# Nanobody designs against a DUF6194 family protein

Target, a DUF6194 family protein from Actinomycetes: MTIVTKNYPGDESSRLERPDMFRVNIPAGKEAFIGWTGHAPGGPAGEDDPSVTDAVIAHPVYGSVGWLAVVNPGKRTGEATRELLRTACQRARARHERRHGA

Starting nanobody, numbered sequentially along its chain: QVQLQESGGGLVQAGGSLRVSCAASGRTSSIQTVAWFRQAPGKEREFLAAMVGDLFTRYGDSVRGRFTISRDYAKNSVDLQLDGLRPEDTAVYYCAARDRGYYLDDEKYYQYWGQGTQVTVSS

Folding the sequences together gives this model.
Amino acid sequence: MTIVTKNYPGDESSRLERPDMFRVNIPAGKEAFIGWTGHAPGGPAGEDDPSVTDAVIAHPVYGSVGWLAVVNPGKRTGEATRELLRTACQRARARHERRHGA
Amino acid sequence: QVQLQESGGGLVQAGGSLRVSCAASGRTSSIQTVAWFRQAPGKEREFLAAMVGDLFTRYGDSVRGRFTISRDYAKNSVDLQLDGLRPEDTAVYYCAARDRGYYLDDEKYYQYWGQGTQVTVSS
């Protein structure tokens, strides 16, 4: 996962120039991506506003490869963000162990 | 198009339990989030619980610890178990569904609604 606090060239739609903004970027896996966004990675782009806070949405750039994003997680998404990050960590650990042996 | 049908409402005494069920039919492959709301006479509709796929559940503050949302694979339904019922839980209980988990506690984002099932809790 990554956390960003500013816009980058080609990744400016979350409008992180606003005061006290940050975005949590989460490699969620296909199942979680479909559940939260309603579409598969690489499918038709979602219509959710990427600058909205406290919402689990497709990453505005890396949604095509299954990343989710949350701008300023709050009451609605704090618990969900934590769960998504836990699952992403478990999936990354499992892939590493299978490739290198347990 | 998706049709939702609630069942399992009825009359129960205070302290009792009831299970309400939501069955979906039609083009259900697009449904990712199922939620339960309720509306008592003269009050606004209130969020109770939602399930995003089989991955995540969230509860409204007023029912946390008393109500449980779950998927029943045998009935192919999303159920809400209502425990510790009180007279103030008397309401019409509504199932709602949509294509994603975005703002799952906000009724205006739900595309499909059932007609509701009455739950009445006597003192």

All structures and changes in binding were computational predictions, and none was checked by experiment.

## Tyrosine in place of Arg58, glutamate in place of Tyr103

The nanobody's Arg58 (CDR2) lay against target Arg76 despite their like charges. Its Tyr103 (CDR3) touched target Ala55 and Arg76 and hydrogen-bonded to the Thr53 backbone. The substitutions were predicted to impair binding severely, and no reliable pose emerged. Glutamate may have been a poor substitute for the ring, but the starting nanobody remained the working design.

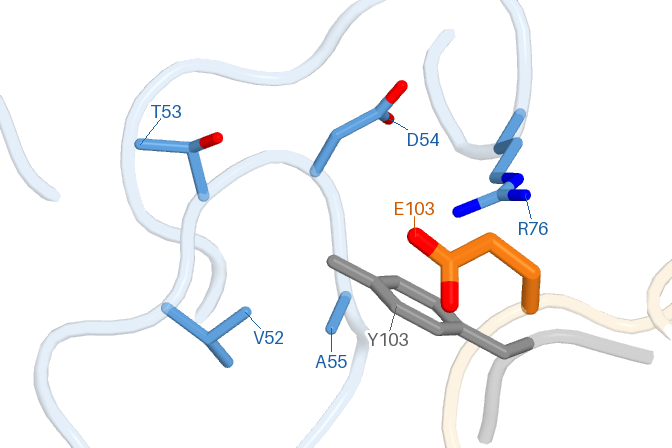
Glutamate in place of Tyr103 near target Thr53, Ala55 and Arg76, with the old side chain gray, the new one orange and the target blue. Only one of the repeated predictions is pictured each time, with dashes for its possible hydrogen bonds; the discussion ignores those that don't recur across predictions.

## Alanine in place of Gly101, glutamate in place of Tyr102

In CDR3, Gly101 formed a backbone-to-backbone hydrogen bond with target Trp36, while Tyr102 rested on target Asp48, Ala55 and Ile57. This design was predicted to destabilize the complex greatly and could not be placed with confidence. Glutamate would probably suit neither the nonpolar residues nor the acidic Asp48.

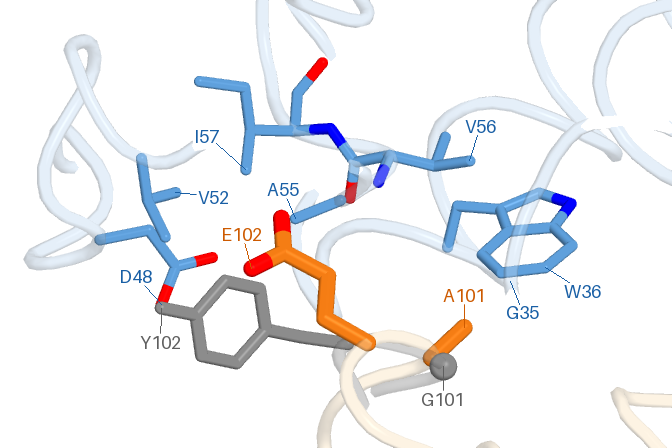
Substitutions at 101 and 102 near target Trp36, Asp48, Ala55 and Ile57.

## Glutamine in place of Arg100, valine in place of Tyr103

Arg100 (CDR3) touched target Thr37 and formed a salt bridge with Asp48, and Tyr103 reached target Thr53, Ala55 and Arg76. A large loss of binding was predicted, with no dependable pose. Neutral glutamine cannot form a salt bridge and valine lacks tyrosine's reach, so either could have been responsible.

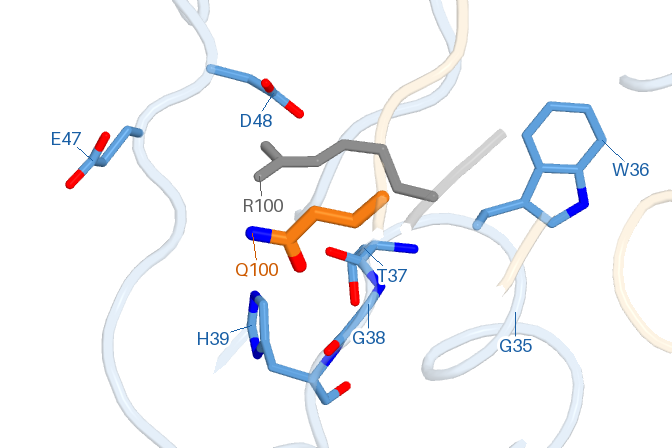
Glutamine in place of Arg100 near target Thr37 and Asp48.

## Tyrosine in place of Phe56, proline in place of Asp99

Phe56 (CDR2) sat against target Trp36, Glu79 and Ala80, whereas Asp99 (CDR3) only grazed target Gly38. The pair was predicted to stabilize the complex and became the working design. Tyr56 kept the ring's contacts, reached target Glu83 and hydrogen-bonded to Glu79. Pro99 brushed target Thr37 and Gly38. The added hydroxyl plausibly helped, as might removing an acid near an acidic target surface.

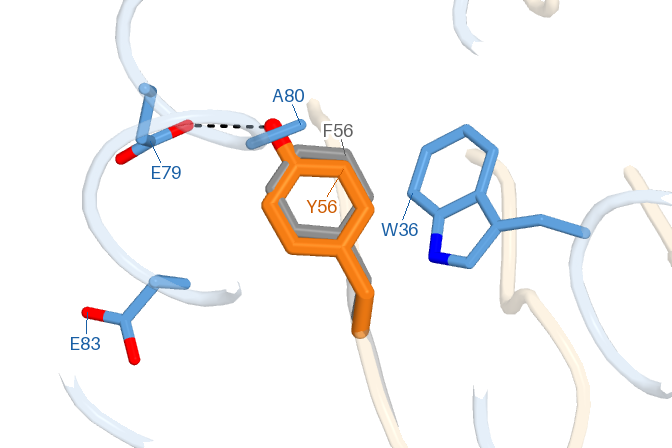
Tyrosine in place of Phe56 with target Trp36, Glu79, Ala80 and Glu83.

## Histidine in place of Tyr103, arginine in place of Asp105

Tyr103 spanned target Thr53, Ala55 and Arg76, and Asp105 (CDR3) formed a salt bridge with that same arginine. These substitutions were predicted to impair binding sharply, leaving the pose uncertain. Arg105 would turn an attraction into a repulsion, and histidine may have been too short to reach the target backbone.

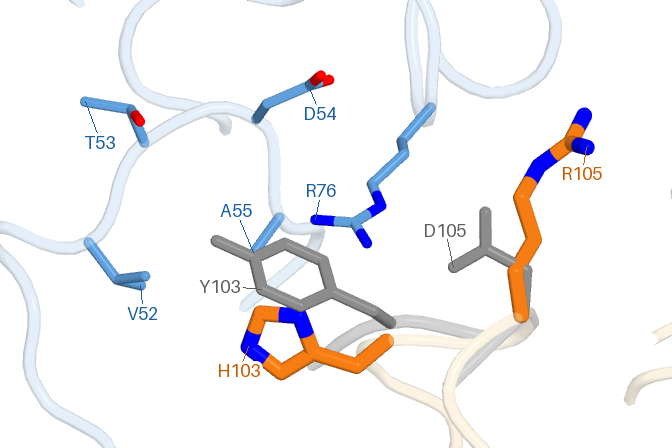
Substitutions at 103 and 105 near target Thr53, Ala55 and Arg76.

## Tyrosine in place of Thr33, threonine in place of Asp105

Thr33 (CDR1) made slight contact with target Gly35, and Asp105 paired with target Arg76. The prediction was a strongly destabilized complex without a settled pose. Threonine's lack of charge was a likely cause, though the bulky tyrosine could also have crowded the interface.

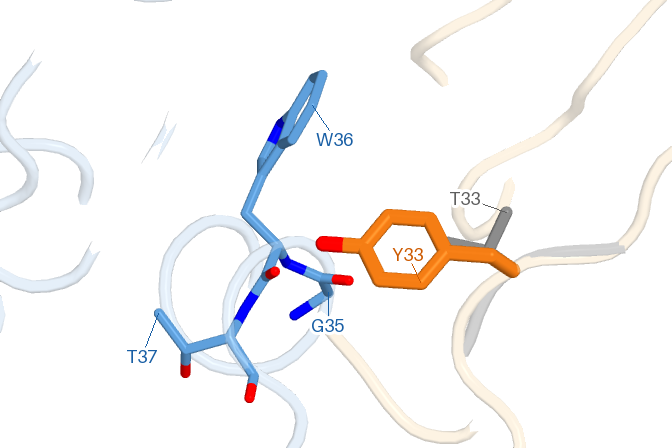
Tyrosine in place of Thr33 near target Gly35, Trp36 and Thr37.

## Arginine in place of Tyr103, glutamate in place of Asp105

Both original residues engaged target Arg76, Tyr103 by packing and Asp105 by charge. Binding was predicted to be greatly impaired. The nanobody adopted a different pose, in which Arg103 formed a salt bridge with target Glu83 and Glu105 had no lasting contact. Keeping an acid at 105 was evidently not enough, perhaps because Arg103 was repelled by target Arg76.

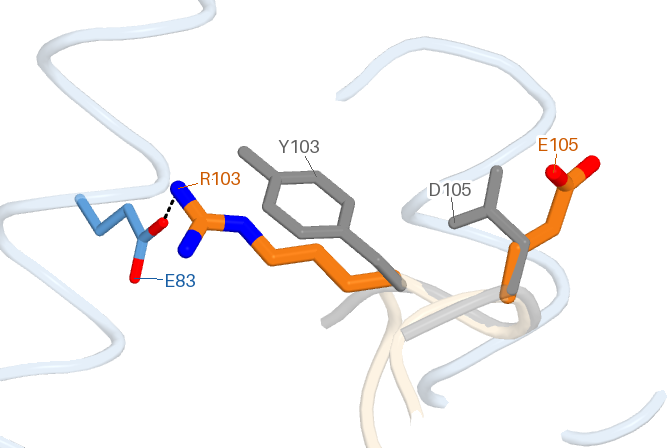
Substitutions at 103 and 105, shown with target Glu83.

## Glycine in place of Arg58, valine in place of Asp105

In the working design, Arg58 lay along target Arg76 and hydrogen-bonded to its backbone, while Asp105 paired with its charge. This combination was predicted to destabilize the complex severely and yielded no trustworthy pose. Neither replacement could supply those polar side-chain interactions, which probably loosened the hold on Arg76.

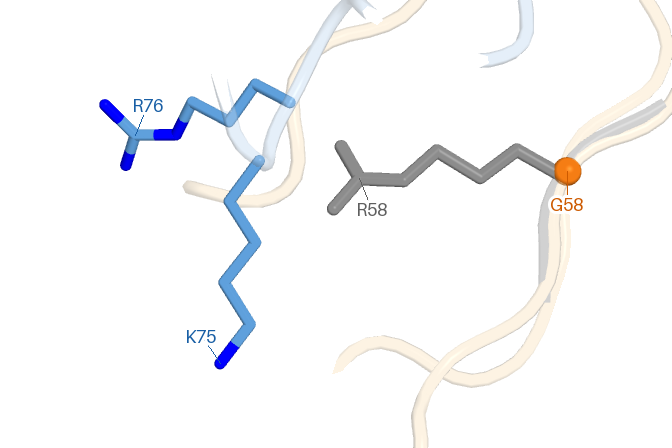
Glycine in place of Arg58 near target Lys75 and Arg76.

## Valine in place of Tyr56, threonine in place of Leu104

Tyr56 touched target Trp36, Glu79, Ala80 and Glu83, with a hydrogen bond to Glu79. Leu104 (CDR3) lightly touched target Trp36. The design was predicted to impair binding markedly, and its position was unresolved. Both replacements were smaller and likely covered the tryptophan less well.

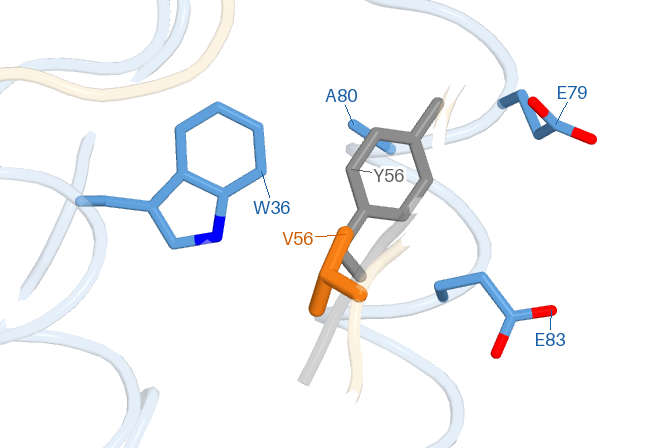
Valine in place of Tyr56 near target Trp36, Glu79, Ala80 and Glu83.

## Serine in place of Thr33, asparagine in place of Thr57

Thr33 grazed target Gly35, and Thr57 (CDR2) grazed target Glu79. Binding was predicted to stay about the same, so the working design was retained. Neither new residue held a contact. Nearby, the nanobody's Gln32 gained a hydrogen bond to the target Trp36 backbone, and its Leu55 took over from Gln32 and Val52 against target Gly35. Both threonines appeared peripheral.

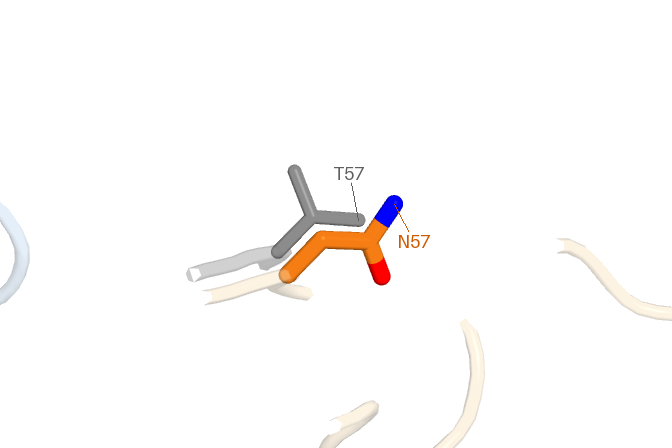
Asparagine in place of Thr57, with no target residue close enough to draw.

## Leucine in place of Tyr56, tyrosine in place of Asp105

Tyr56 lay between target Trp36 and the helix bearing Glu79, while Asp105 countered target Arg76. Predicted stability fell steeply, and no convincing pose was found. Leucine lacks a flat ring and tyrosine a negative charge, so both sites may have suffered.

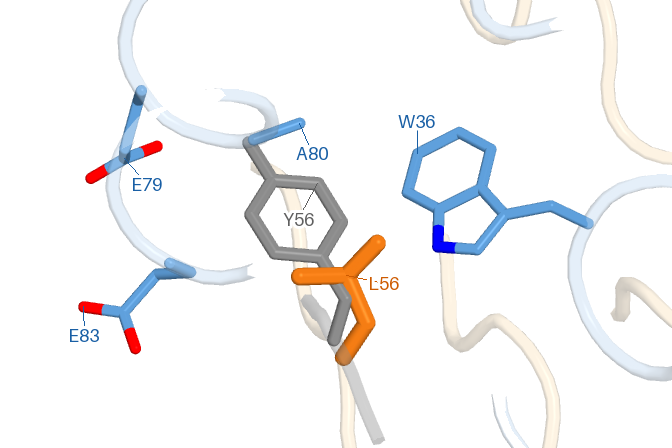
Leucine in place of Tyr56 near target Trp36, Glu79, Ala80 and Glu83.

## Proline in place of Arg58, phenylalanine in place of Tyr102

Arg58 contacted the side chain and backbone of target Arg76, and Tyr102 now rested on target Val52, Ala55 and Ile57. The pair was predicted to impair binding heavily and gave no clear pose. Since phenylalanine preserves the ring, backbone distortion by proline seemed the likelier cause, although the missing hydroxyl could have mattered.

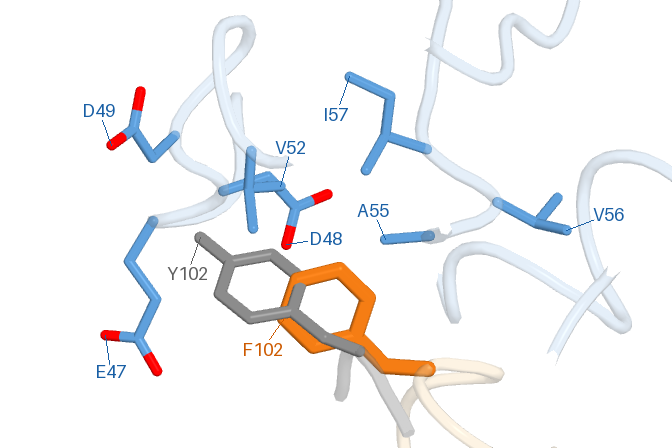
Phenylalanine in place of Tyr102 near target Val52, Ala55 and Ile57.

## Aspartate in place of Tyr56, valine in place of Thr57

Tyr56 packed against target Trp36 and hydrogen-bonded to Glu79, which Thr57 only skimmed. The complex was predicted to be strongly destabilized, with no reliable arrangement. Aspartate would remove the ring and bring negative charge toward target Glu79 and Glu83, probably a greater disturbance than the similarly sized valine.

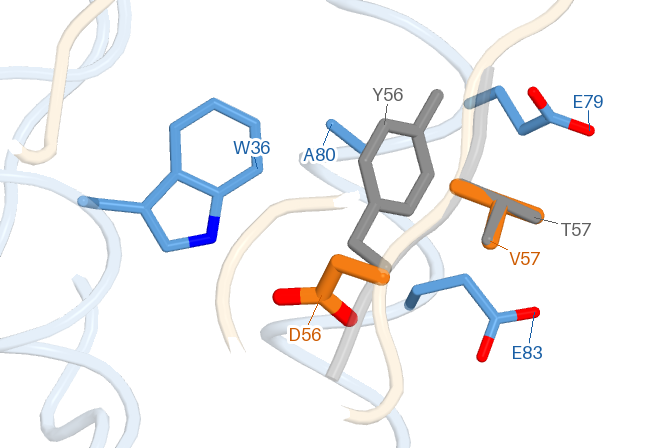
Substitutions at 56 and 57 near target Trp36, Glu79 and Glu83.

## Aspartate in place of Tyr56, leucine in place of Pro99

Tyr56 covered the target patch around Trp36 and Glu79, and Pro99 lay lightly on target Thr37 and Gly38. A severe impairment of binding was predicted, again without a credible pose. The same result with a different partner substitution strengthened the suspicion against Asp56.

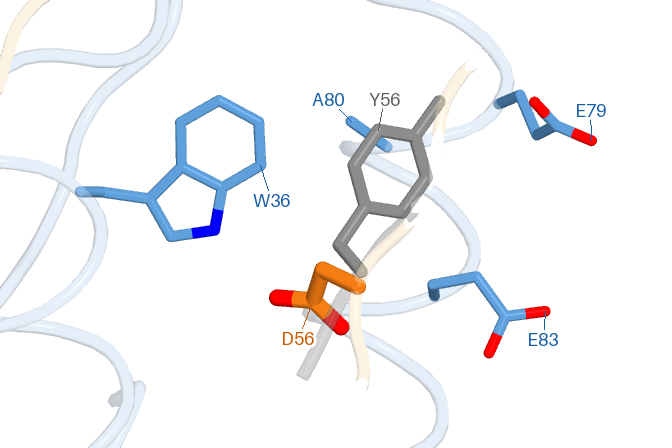
Aspartate in place of Tyr56 near target Trp36, Glu79 and Glu83.

## Glutamate in place of Val52, glutamine in place of Asp105

The nanobody's Val52 (CDR2) sat on target Gly35 and Trp36, and Asp105 was paired with target Arg76. Together the substitutions were predicted to destabilize the complex greatly, leaving its geometry undetermined. They would put a charge on a nonpolar contact and remove one from a salt bridge, both plausible penalties.

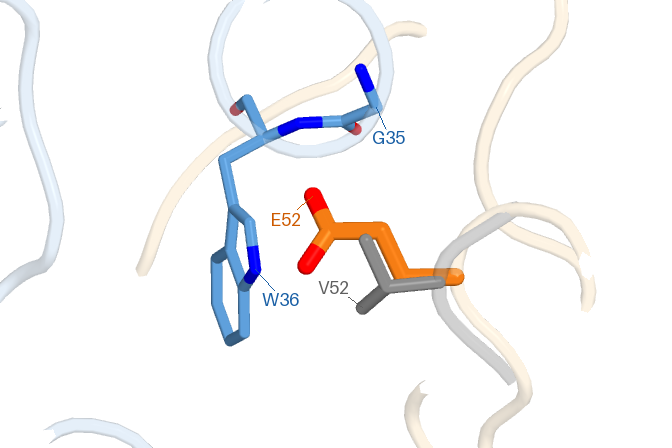
Glutamate in place of Val52 near target Gly35 and Trp36.

## Methionine in place of Gln32, lysine in place of Pro99

Gln32 (CDR1) rested on target Ile34 and Gly35, while Pro99 brushed target Thr37 and Gly38. These substitutions were predicted to improve binding and were carried into the working design. Met32 kept glutamine's contacts and extended to target Gly38, against which Lys99 also settled. Both long, flexible side chains may have covered this glycine-rich surface better, though their contributions were not separated.

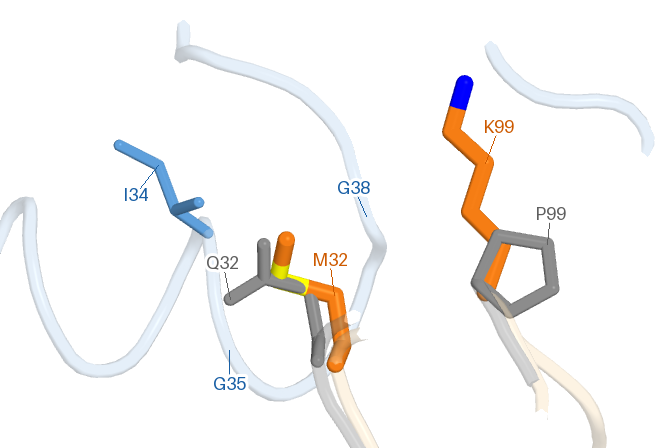
Substitutions at 32 and 99 with target Ile34, Gly35 and Gly38.

## Glutamate in place of Ser30, alanine in place of Gly101

Neither Ser30 (CDR1) nor Gly101 held a persistent target contact in the working design. The pair was predicted to impair binding greatly. Glu30 made no stable contact, while Ala101 touched target Trp36 and formed a backbone hydrogen bond with it. The nanobody's Tyr102 lost a hydrogen bond to the target Asp49 backbone. Alanine may have shifted CDR3, but the contacts did not explain so large a loss.

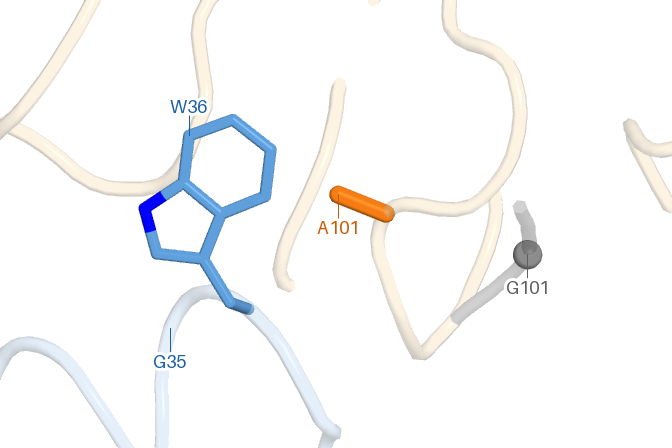
Alanine in place of Gly101 with target Gly35 and Trp36.

## Leucine in place of Val52, serine in place of Asp105

The nanobody's Val52 fitted against target Gly35 and Trp36, and Asp105 supplied the salt bridge to target Arg76. The prediction was a much less stable complex with no well-defined pose. Leucine may have been too large, but every design that replaced Asp105 had fared poorly, suggesting a role for the lost bridge.

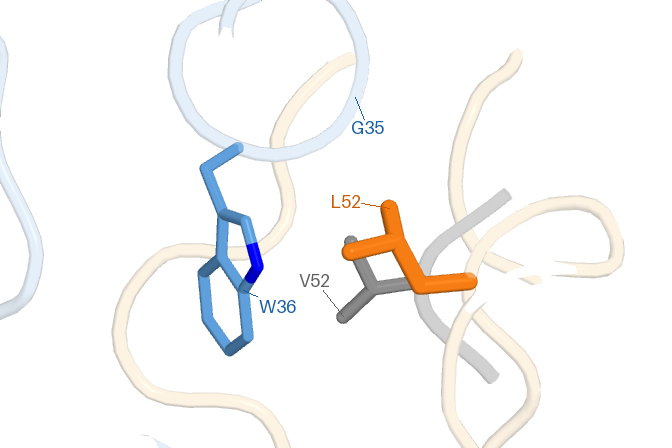
Leucine in place of Val52 near target Gly35 and Trp36.

## Phenylalanine in place of Tyr56, leucine in place of Arg58

Tyr56 packed around target Trp36 and hydrogen-bonded to Glu79, and Arg58 leaned on target Arg76. This design was predicted to impair binding, though not drastically, and was set aside. Phe56 retained the ring's contacts without the hydrogen bond, while Leu58 left Arg76 and only grazed target Glu79. The ring apparently preserved the fit, with either lost interaction possibly accounting for the decline.

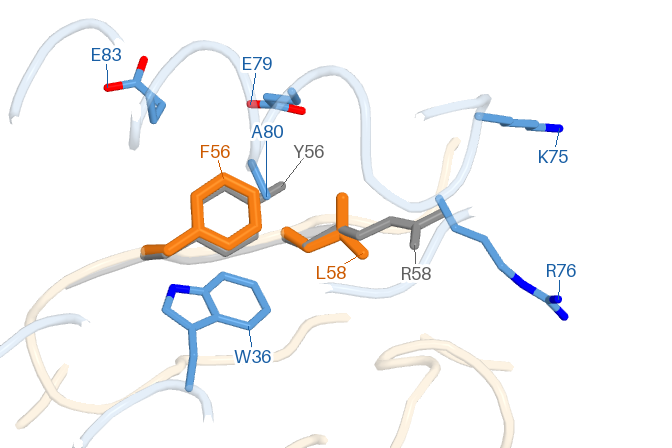
Substitutions at 56 and 58 with target Trp36, Arg76 and Glu79.

## The final design and what the target wants

The best design carried methionine in place of Gln32, tyrosine in place of Phe56 and lysine in place of Asp99. It was predicted to improve binding greatly over the start, with moderate confidence in the modelled interface.

Final nanobody: QVQLQESGGGLVQAGGSLRVSCAASGRTSSIMTVAWFRQAPGKEREFLAAMVGDLYTRYGDSVRGRFTISRDYAKNSVDLQLDGLRPEDTAVYYCAARKRGYYLDDEKYYQYWGQGTQVTVSS

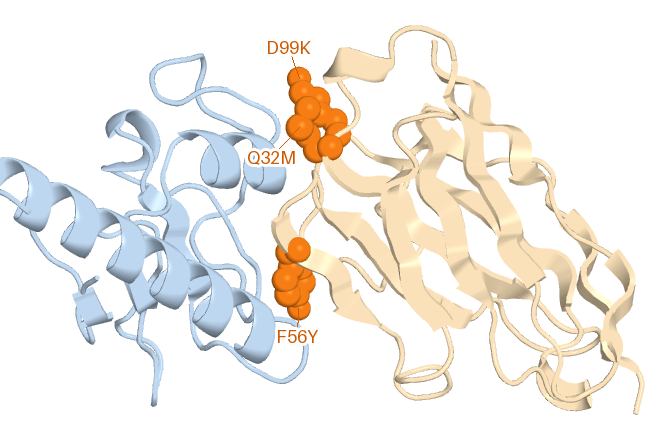
The final complex, with the target pale blue, the nanobody pale orange and the changed side chains as orange spheres.

Because substitutions came in pairs, preferences at single positions remained inferences. The predictions favored an aromatic residue at nanobody position 56, preferably tyrosine, to cover target Trp36 and hydrogen-bond to Glu79. Nonpolar Val52, Leu55 and Leu104 covered the same target helix, and long side chains at 32 and 99 reached target Gly38.

In CDR3, the predictions favored Arg100 opposite target Asp48, glycine at 101, and tyrosines at 102 and 103 to combine packing around target Ala55 with hydrogen bonds to the target backbone. They also favored Asp105 and Arg58 beside target Arg76. Positions 33 and 57 tolerated small polar replacements. The changes to avoid were shrinking the ring at 56, putting acids at 52, 56, 102 or 103, and giving up either salt bridge.